# Minibinder substitutions against a DUF4468 domain-containing protein

The target is a DUF4468 domain-containing protein from Bacteroidota.

Target sequence: MKTLITLLYFSLLLPVATAAQSKQKAEKDFVNQLNSILKNSSEHDHWLQTGTMTIDSAFAINKAGILSLTVRHTDDDSSFVRARMEAPINKIQRIAYDLYLILEYKTDEVTVFKSATNSNELIEDHKTNYLHIGAPWPEDMKHQEKLQKLLDKLLVFYKN

Starting binder: MDLLERLAERVREAAKRKYPDAHIELYERKGILVIFLTFREKPGDEPRIVTAFVYADGDNLVFIATPEDAEVLSELLGEPITATAR

The two are predicted to dock like this:
């Protein structure tokens, strides 16, 4: 009787502290993997279809659970444009493949900001249901499955 | 007007006609046309995505797209398109 009641109380008290630590780790693991894929795209020629891509701000999750990144596409004449994407973690439907690895949503949850040519100012351009992560082509199920597992662990902490 | 420019114009016109609320991005760089299209088959449907890269090989267009995306583009353009990516 006492041992069973003690185990029940212990089970109830541990989840609060463990959940906070587990959420931070799940976010770090997911973001690190996203940034690894993004860096691979910035370094591989077949992803330079529109010019050289560099990373102005890597993938990060803010306190409100908004994922963001900012990239720069530089042309051969040194002109550039910037693009920023912002989207909520809690509404990511899945990791998908559509030549890129993408974050797929059911609705237009991704806000895309763009600059004019040779401007640093980002202005909201449109909303869409996908966020390009980068890399694959060709399809790489190992990377896709790894990222999906990291996402699944993270989404446990986001209830919508 | 070259083959890629004509294709881009055809894709934009067909997408606007068939999917008025679609979002389409067309970029041409280094002899490659990049196509990003999002659309809904019907109001209330989940959005669908098309990604394709297209380049000219002589008088022929070569499409790099998944089979599913190539089917969408084939329907939009009214001609068969062979997918070359997986």
């Amino acid at each position: 009787m006492k041992t069973l009641i003690t185990l029940l109380y212990f089970s109830l008290l541990l989840p609060v502290a463990t959940a906070a630590q587990s959420k931070q780790k799940a976010e770090k693991d997911f973001v690190n993997q996203l940034n690894s894929i993004l860096k691979n795209s910035s370094e591989h020629d077949h992803w330079l279809q529109t010019g050289t891509m560099t990373i102005d701000s890597a993938f990060a999750i803010n306190k409100a659970g908004i994922l963001s990144l900012t990239v720069r596409h530089t042309d051969d004449d040194s002109s550039f444009v910037r693009a920023r994407m912002e989207a909520p973690i809690n509404k990511i439907q899945r990791i998908a493949y559509d030549l890129y690895l993408i974050l797929e949503y059911k609705t237009d949850e991704v806000t895309v900001f763009k600059s004019a040519t040779n401007s640093n100012e980002l202005i909201e351009d449109h909303k869409t249901n996908y966020l390009h992560i980068g890399a694959p082509w060709p399809e790489d199920m190992k990377h896709q499955e790894k990222l999906q597992k990291l996402l699944d662990k993270l989404l446990v902490f986001y209830k919508n | 007007m070259d083959l890629l420019e004509r294709l881009a114009e055809r894709v934009r016109e067909a997408a606007k006609r068939k999917y008025p609320d679609a979002h389409i991005e067309l970029y041409e760089r280094k002899g490659i046309l990049v196509i990003f299209l999002t659309f809904r088959e019907k109001p209330g449907d989940e959005p669908r995505i098309v990604t394709a890269f297209v380049y000219a090989d002589g008088d022929n267009l070569v499409f790099i797209a998944t089979p599913e995306d190539a089917e969408v583009l084939s329907e939009l353009l009214g001609e068969p398109i062979t997918a070359t990516a997986r």

All structures and outcomes here are computed, with effects judged by comparing predicted interfaces rather than by experiment.

## E25D and R29F

The mutant with binder substitutions E25D and R29F is predicted to bind worse than the starting design. Asp25 keeps the salt bridge to target Lys114 but loses the hydrogen bond to target His126. Phe29 lies against target Gly51 and His73, giving up arginine's contact with Thr50 and salt bridge to Asp75. Either polar loss could matter.

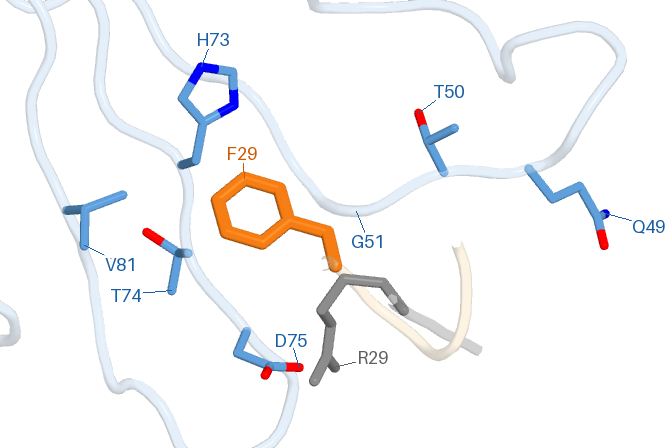
R29F near target Thr50, Gly51, His73 and Asp75, with the old side chain gray, the new one orange and target residues blue. In every panel, a dashed line is a polar contact in that particular model; some don't hold up in repeat predictions, and the text doesn't count them.

## H23R and F36Q

With H23R and F36Q, predicted affinity is far lower, and the binder cannot be placed reliably. Originally, His23 hydrogen-bonds to target His126, while Phe36 rests against target Tyr100 and His132. Polar glutamine may suit that aromatic patch poorly.

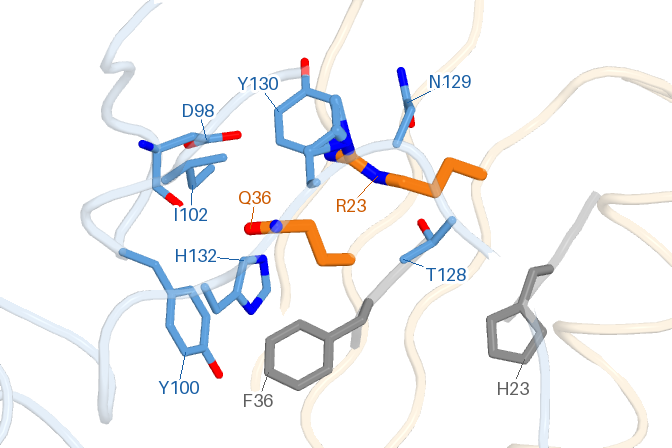
F36Q and H23R, with target Tyr100, Tyr130 and His132.

## H23F, R29H, T66N and R86Y

Combining H23F, R29H, T66N and R86Y weakens the modelled interaction. Phe23 still touches target His126, but neither it nor binder Glu25 hydrogen-bonds there, and His29 lacks the salt bridge to target Asp75. These losses seem to outweigh Asn66's new hydrogen bond to target Asp98 and Tyr86's contacts with target Trp47 and Pro138.

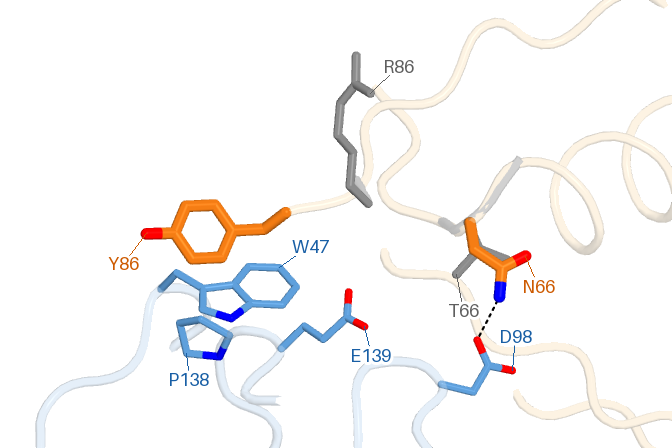
R86Y and T66N near target Trp47, Asp98 and Pro138, with the old binder laid onto the new pose.

## E25Y and I49N

E25Y with I49N comes out far behind in the prediction, with no dependable binding pose. Tyrosine removes the charge that pairs with target Lys114. Asparagine replaces a greasy third-strand side chain lying against target Glu104 and Tyr130, plausibly a poor place for an amide.

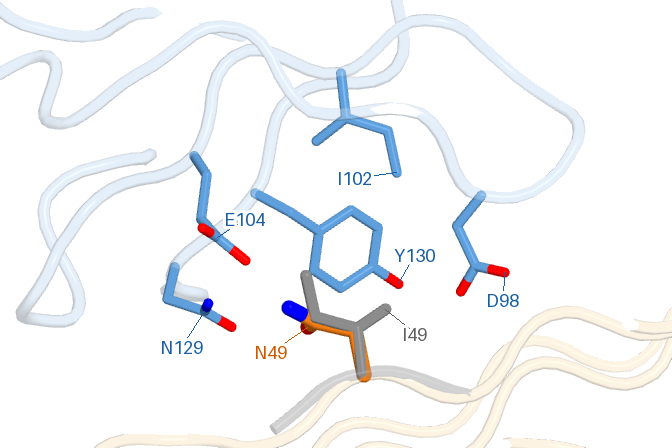
I49N beside target Glu104 and Tyr130.

## K30H and T66W

The K30H and T66W mutant ranks far worse, and its placement is uncertain. It gives up loop residue Lys30, which forms a salt bridge with target Asp76. Thr66 only grazes target Asp98 and Leu99, and a bulky tryptophan may not fit there.

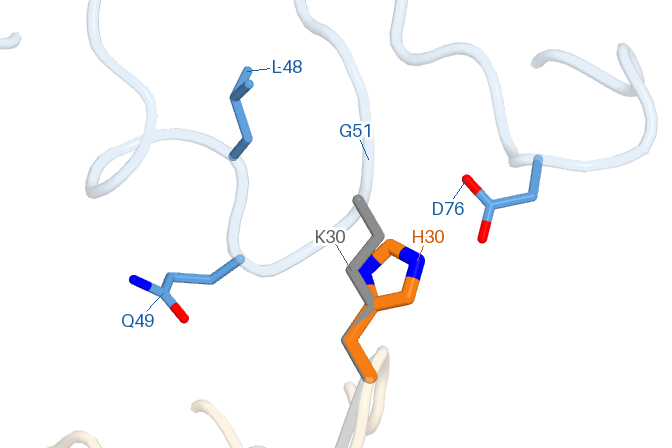
K30H near target Asp76, with the mutant laid onto the earlier design's pose.

## E25L, F36L, P47S and R86Y

Predicted binding is much worse with E25L, F36L, P47S and R86Y. The binder shifts, Leu25 loses glutamate's bonds to target Lys114 and His126, and Leu36 keeps target His132 but not Tyr100. Ser47 meets target Tyr130 instead of Lys106 and Asn129, while Tyr86 reaches target Trp47. No single cause stands out.

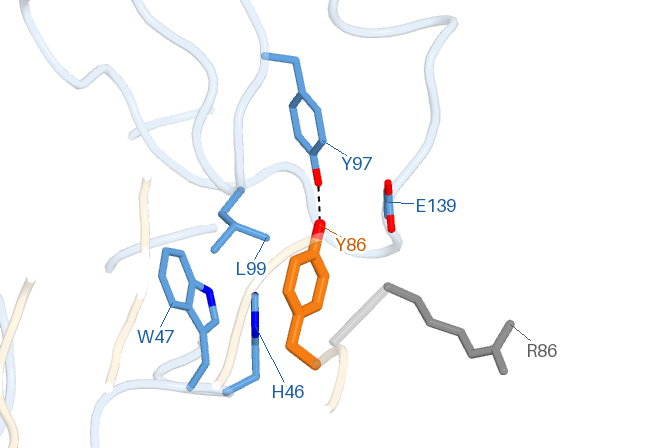
R86Y near target Trp47 and Tyr97, with the old binder laid onto the new pose.

## H23R and E46Q

H23R paired with E46Q is predicted to bind better and becomes the running best. Arg23 preserves histidine's hydrogen bond to target His126, although binder Glu25 loses its own. Gln46 trades a salt bridge with target Lys106 for hydrogen bonds to target Gln93 and the Tyr105 backbone, perhaps because an amide can donate as well as accept. Arginine's tolerance here suggests that F36Q drove the earlier H23R mutant's decline.

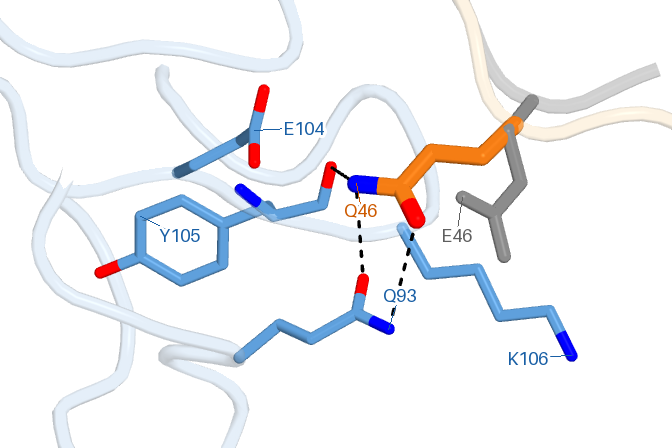
E46Q among target Gln93, Glu104, Tyr105 and Lys106.

## R29V and I49V

Against the new running best, R29V and I49V give a much weaker modelled interaction. Val29 still touches target Thr50, and Val49 still touches target Tyr130. The contacts do not explain the drop, though both side chains are shorter and may fit less snugly.

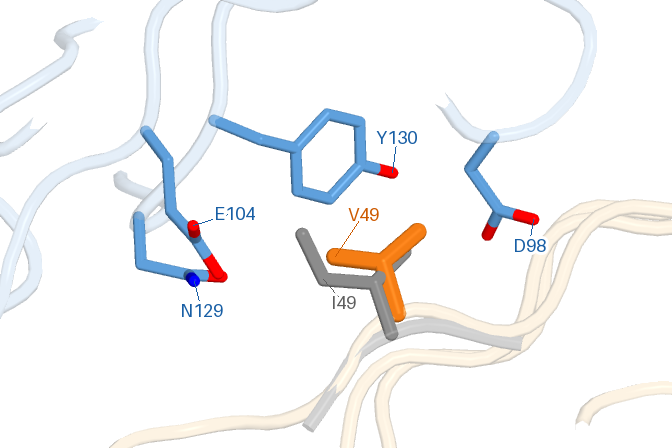
I49V near target Asp98 and Tyr130.

## R23H, K30P, V50A and R86S

The mutant carrying R23H, K30P, V50A and R86S ranks worse. His23 makes no hydrogen bond to target His126 this time, and Pro30 abandons lysine's salt bridges to target Asp75 and Asp76. Positions 50 and 86 stay peripheral, but binder Thr51 loses its backbone hydrogen bond to target Asp98, suggesting a loosened third strand.

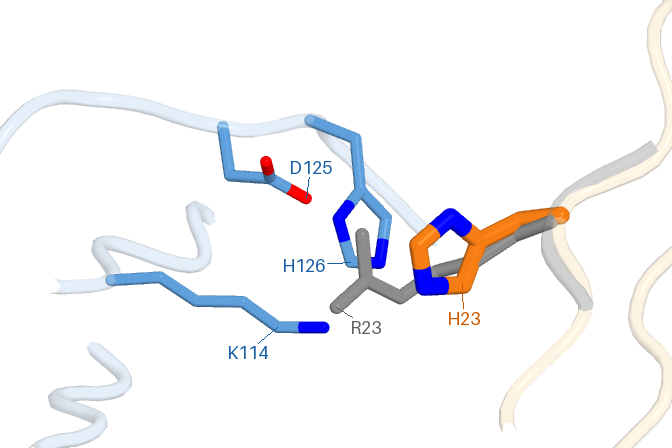
R23H near target Lys114, Asp125 and His126, with the old binder laid onto the new pose.

## I32Y and F53M

For I32Y with F53M, predicted affinity is much lower. The pose shifts, though Tyr32 retains isoleucine's contact with target Leu48. Phe53 sits against target Leu99, Tyr100 and Pro136, whereas Met53 keeps only Pro136. A flexible chain probably covers this hydrophobic patch less well than a ring.

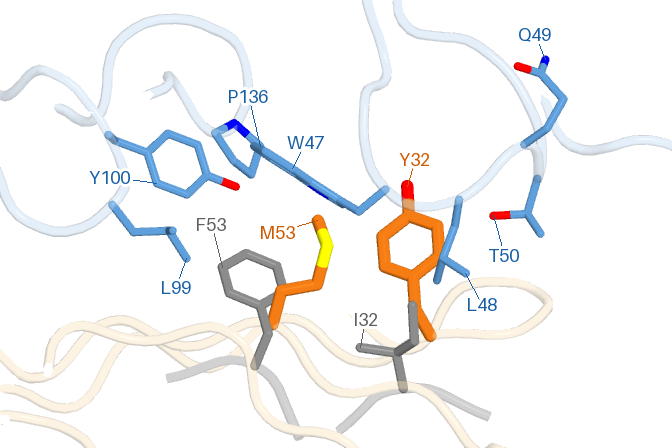
F53M and I32Y, with target Leu48, Leu99, Tyr100 and Pro136.

## F53H and D69E

F53H and D69E together rank far worse, leaving the pose unresolved. Histidine keeps a ring at position 53, but a smaller, polar one that may suit target Leu99 and Tyr100 poorly. Glu69, in the second helix, retains the negative charge that aspartate holds close to target Asp98.

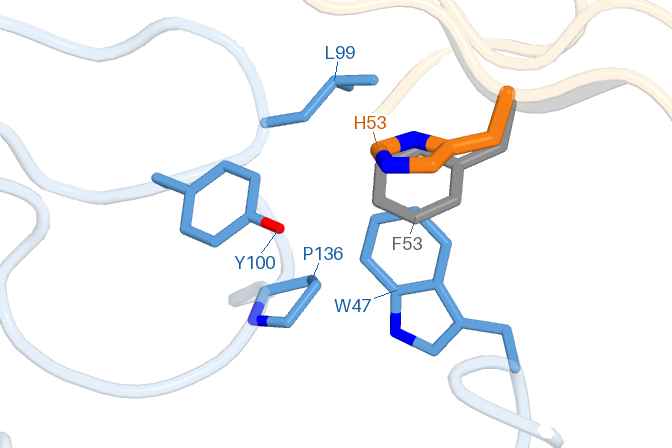
F53H near target Leu99, Tyr100 and Pro136, with the mutant laid onto the earlier design's pose.

## E25W, V50F, A52M and A65I

The prediction puts E25W, V50F, A52M and A65I far behind. Trp25 reaches target Thr128, but the added bulk at the other positions makes little or no target contact. Binder Arg23 leaves target His126 for a salt bridge with Asp108, so the larger side chains may be disturbing the fit.

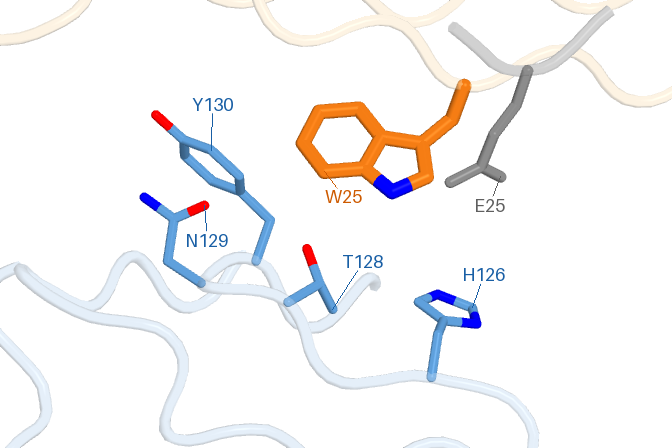
E25W beside target His126, Thr128 and Tyr130.

## P47G and V50A

With P47G and V50A, the modelled interaction gets stronger, and this mutant becomes the running best. Pro47 simply leans on target Asn129, whereas Gly47 makes backbone hydrogen bonds to target Asn129 and Tyr130. Glycine's flexibility and free backbone NH could explain this, though it is not tested alone. Ala50, like valine, only skims target Asp98, while binder Gln46 gains a hydrogen bond to target Glu104.

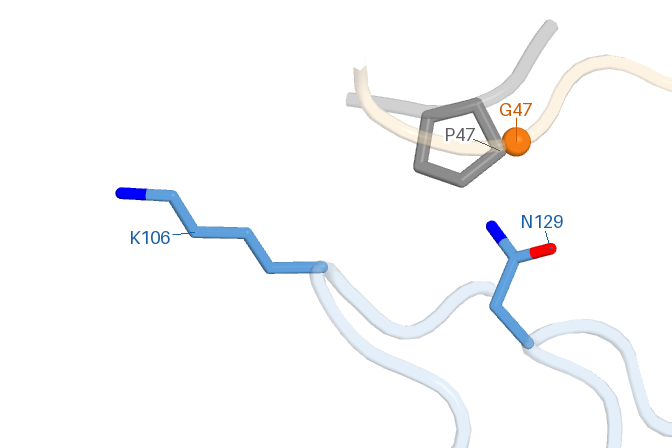
P47G near target Lys106 and Asn129.

## T38E and D69S

T38E with D69S leaves predicted affinity about the same, so neither is kept. Glu38 turns a marginal contact with target Thr128 into a hydrogen bond, and Ser69 hydrogen-bonds to target Asp98 in place of a like-charge pairing. Losses may offset this, as binder Phe36 leaves target Tyr100 and binder Ile64 leaves target Trp137.

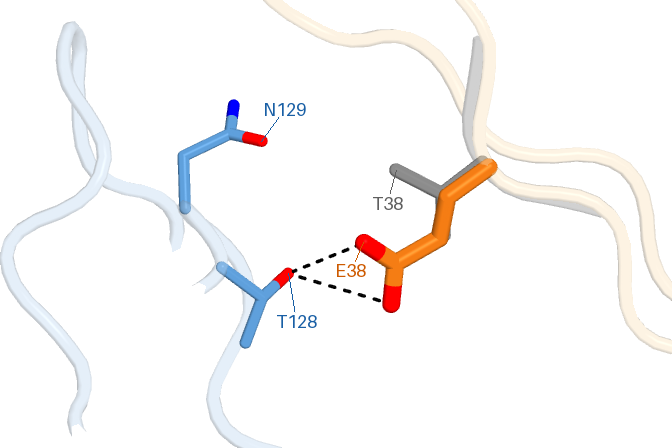
T38E beside target Thr128 and Asn129.

## I32L, G47Y, R48F and A85V

This mutant, with I32L, G47Y, R48F and A85V, is predicted to bind far worse. Tyr47 loses glycine's backbone hydrogen bonds to target Asn129 and Tyr130, a likely contributor. Leu32 and Phe48 add almost no contact, and Val85 loses alanine's contact with target Trp137. Binder Arg23 also drops its bonds to target Asp125 and His126.

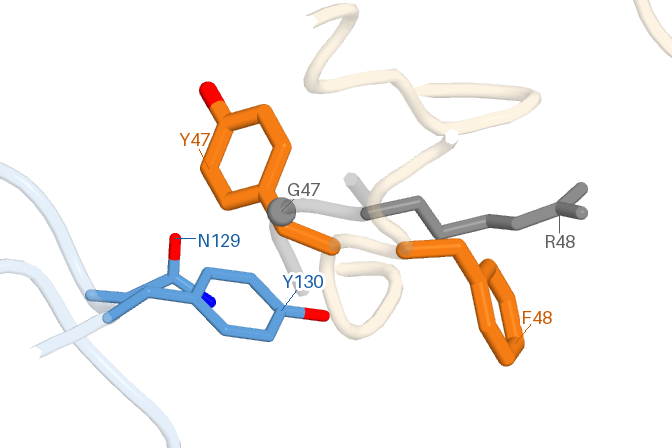
G47Y and R48F near target Asn129 and Tyr130.

## L4I and R23F

Predicted affinity is lower with L4I and R23F. Position 4, in the first helix, makes no lasting target contact before or after. Phe23 still lies against target His126 but lacks arginine's hydrogen bond to it and salt bridge to target Asp125. That probably costs more than is gained by removing a positive charge near target Lys114.

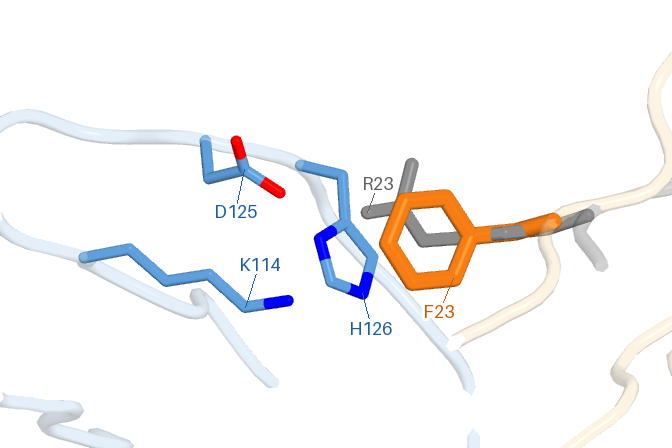
R23F near target Lys114, Asp125 and His126.

## V34T, F36I, D69S and A85V

V34T, F36I, D69S and A85V come out ahead in the prediction and form the new running best. Ser69 again replaces likely repulsion from target Asp98 with a hydrogen bond, and binder Thr66 now meets target Tyr97. Position 34 stays out of contact, while Ile36 and Val85 loosen their hold on target Tyr100 and Trp137, respectively. Ser69 offers the clearest chemical gain, but its earlier mutant ranked level, so the credit is uncertain.

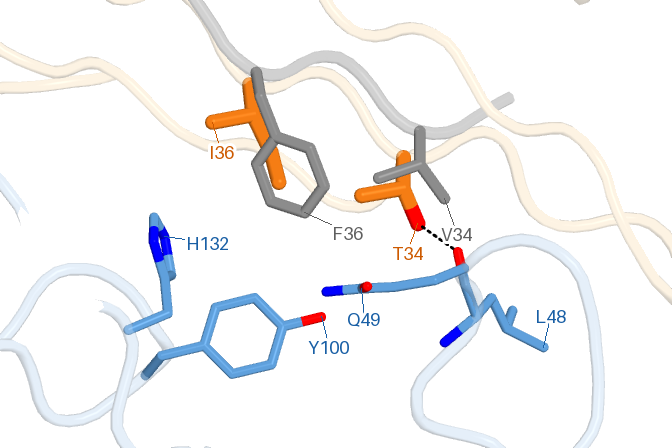
F36I and V34T, with target Leu48, Gln49, Tyr100 and His132.

## R23K and F53L

The R23K and F53L mutant ranks worse. Lys23 keeps the charge but loses arginine's bonds to target Asp125 and His126. Leu53 touches target Trp47 and Pro136, giving up phenylalanine's contacts with Leu99, Tyr100 and Trp137. Even conservative replacements seem costly, though their effects cannot be separated.

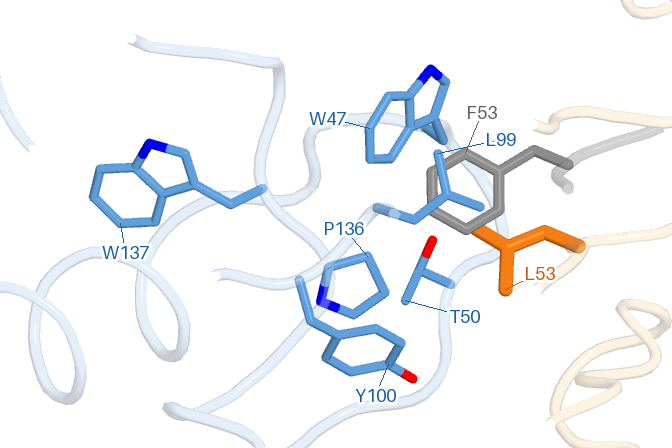
F53L among target Trp47, Leu99, Tyr100, Pro136 and Trp137.

## Final design and target preferences

The best design overall carries H23R, V34T, F36I, E46Q, P47G, V50A, D69S and A85V. It is predicted to bind far better than the start, with a confidently modelled interface.

Final binder: MDLLERLAERVREAAKRKYPDARIELYERKGILTIILTFREKPGDQGRIATAFVYADGDNLVFIATPESAEVLSELLGEPITATVR

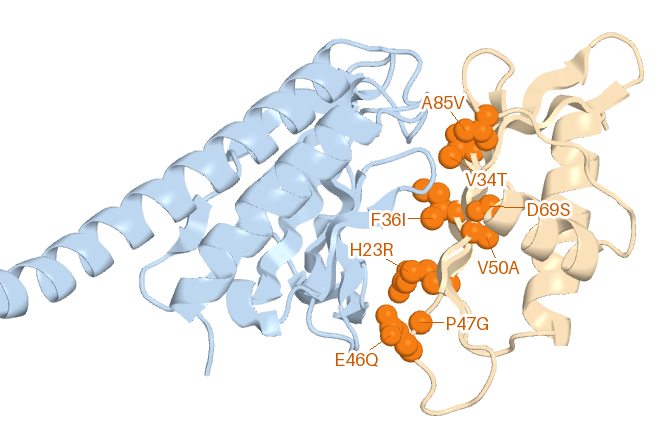
The final complex, with the target pale blue, the binder pale orange and side chains that differ from the start as orange spheres.

The predictions favor a hydrophobic center on the binder's third strand: Phe53 against target Trp47, Leu99, Tyr100 and Trp137, and Ile49 against target Tyr130. Between them, Thr51 hydrogen-bonds to target Asp98, which appears to welcome a neutral donor such as Ser69 nearby.

Around this center, they favor specific polar partners: Arg23 for target Asp125 and His126, Gln46 for target Gln93, Glu104 and the Tyr105 backbone, and Gly47 for backbone bonds to target Asn129 and Tyr130. Binder Arg29 and Arg40 complement target Asp76 and Asp108.

Changes to avoid, judging from these combined substitutions, include replacing Phe53 or Ile49, removing positive charge at 29 or 30, making position 36 polar, and adding bulk at 47 or along the binder's strands.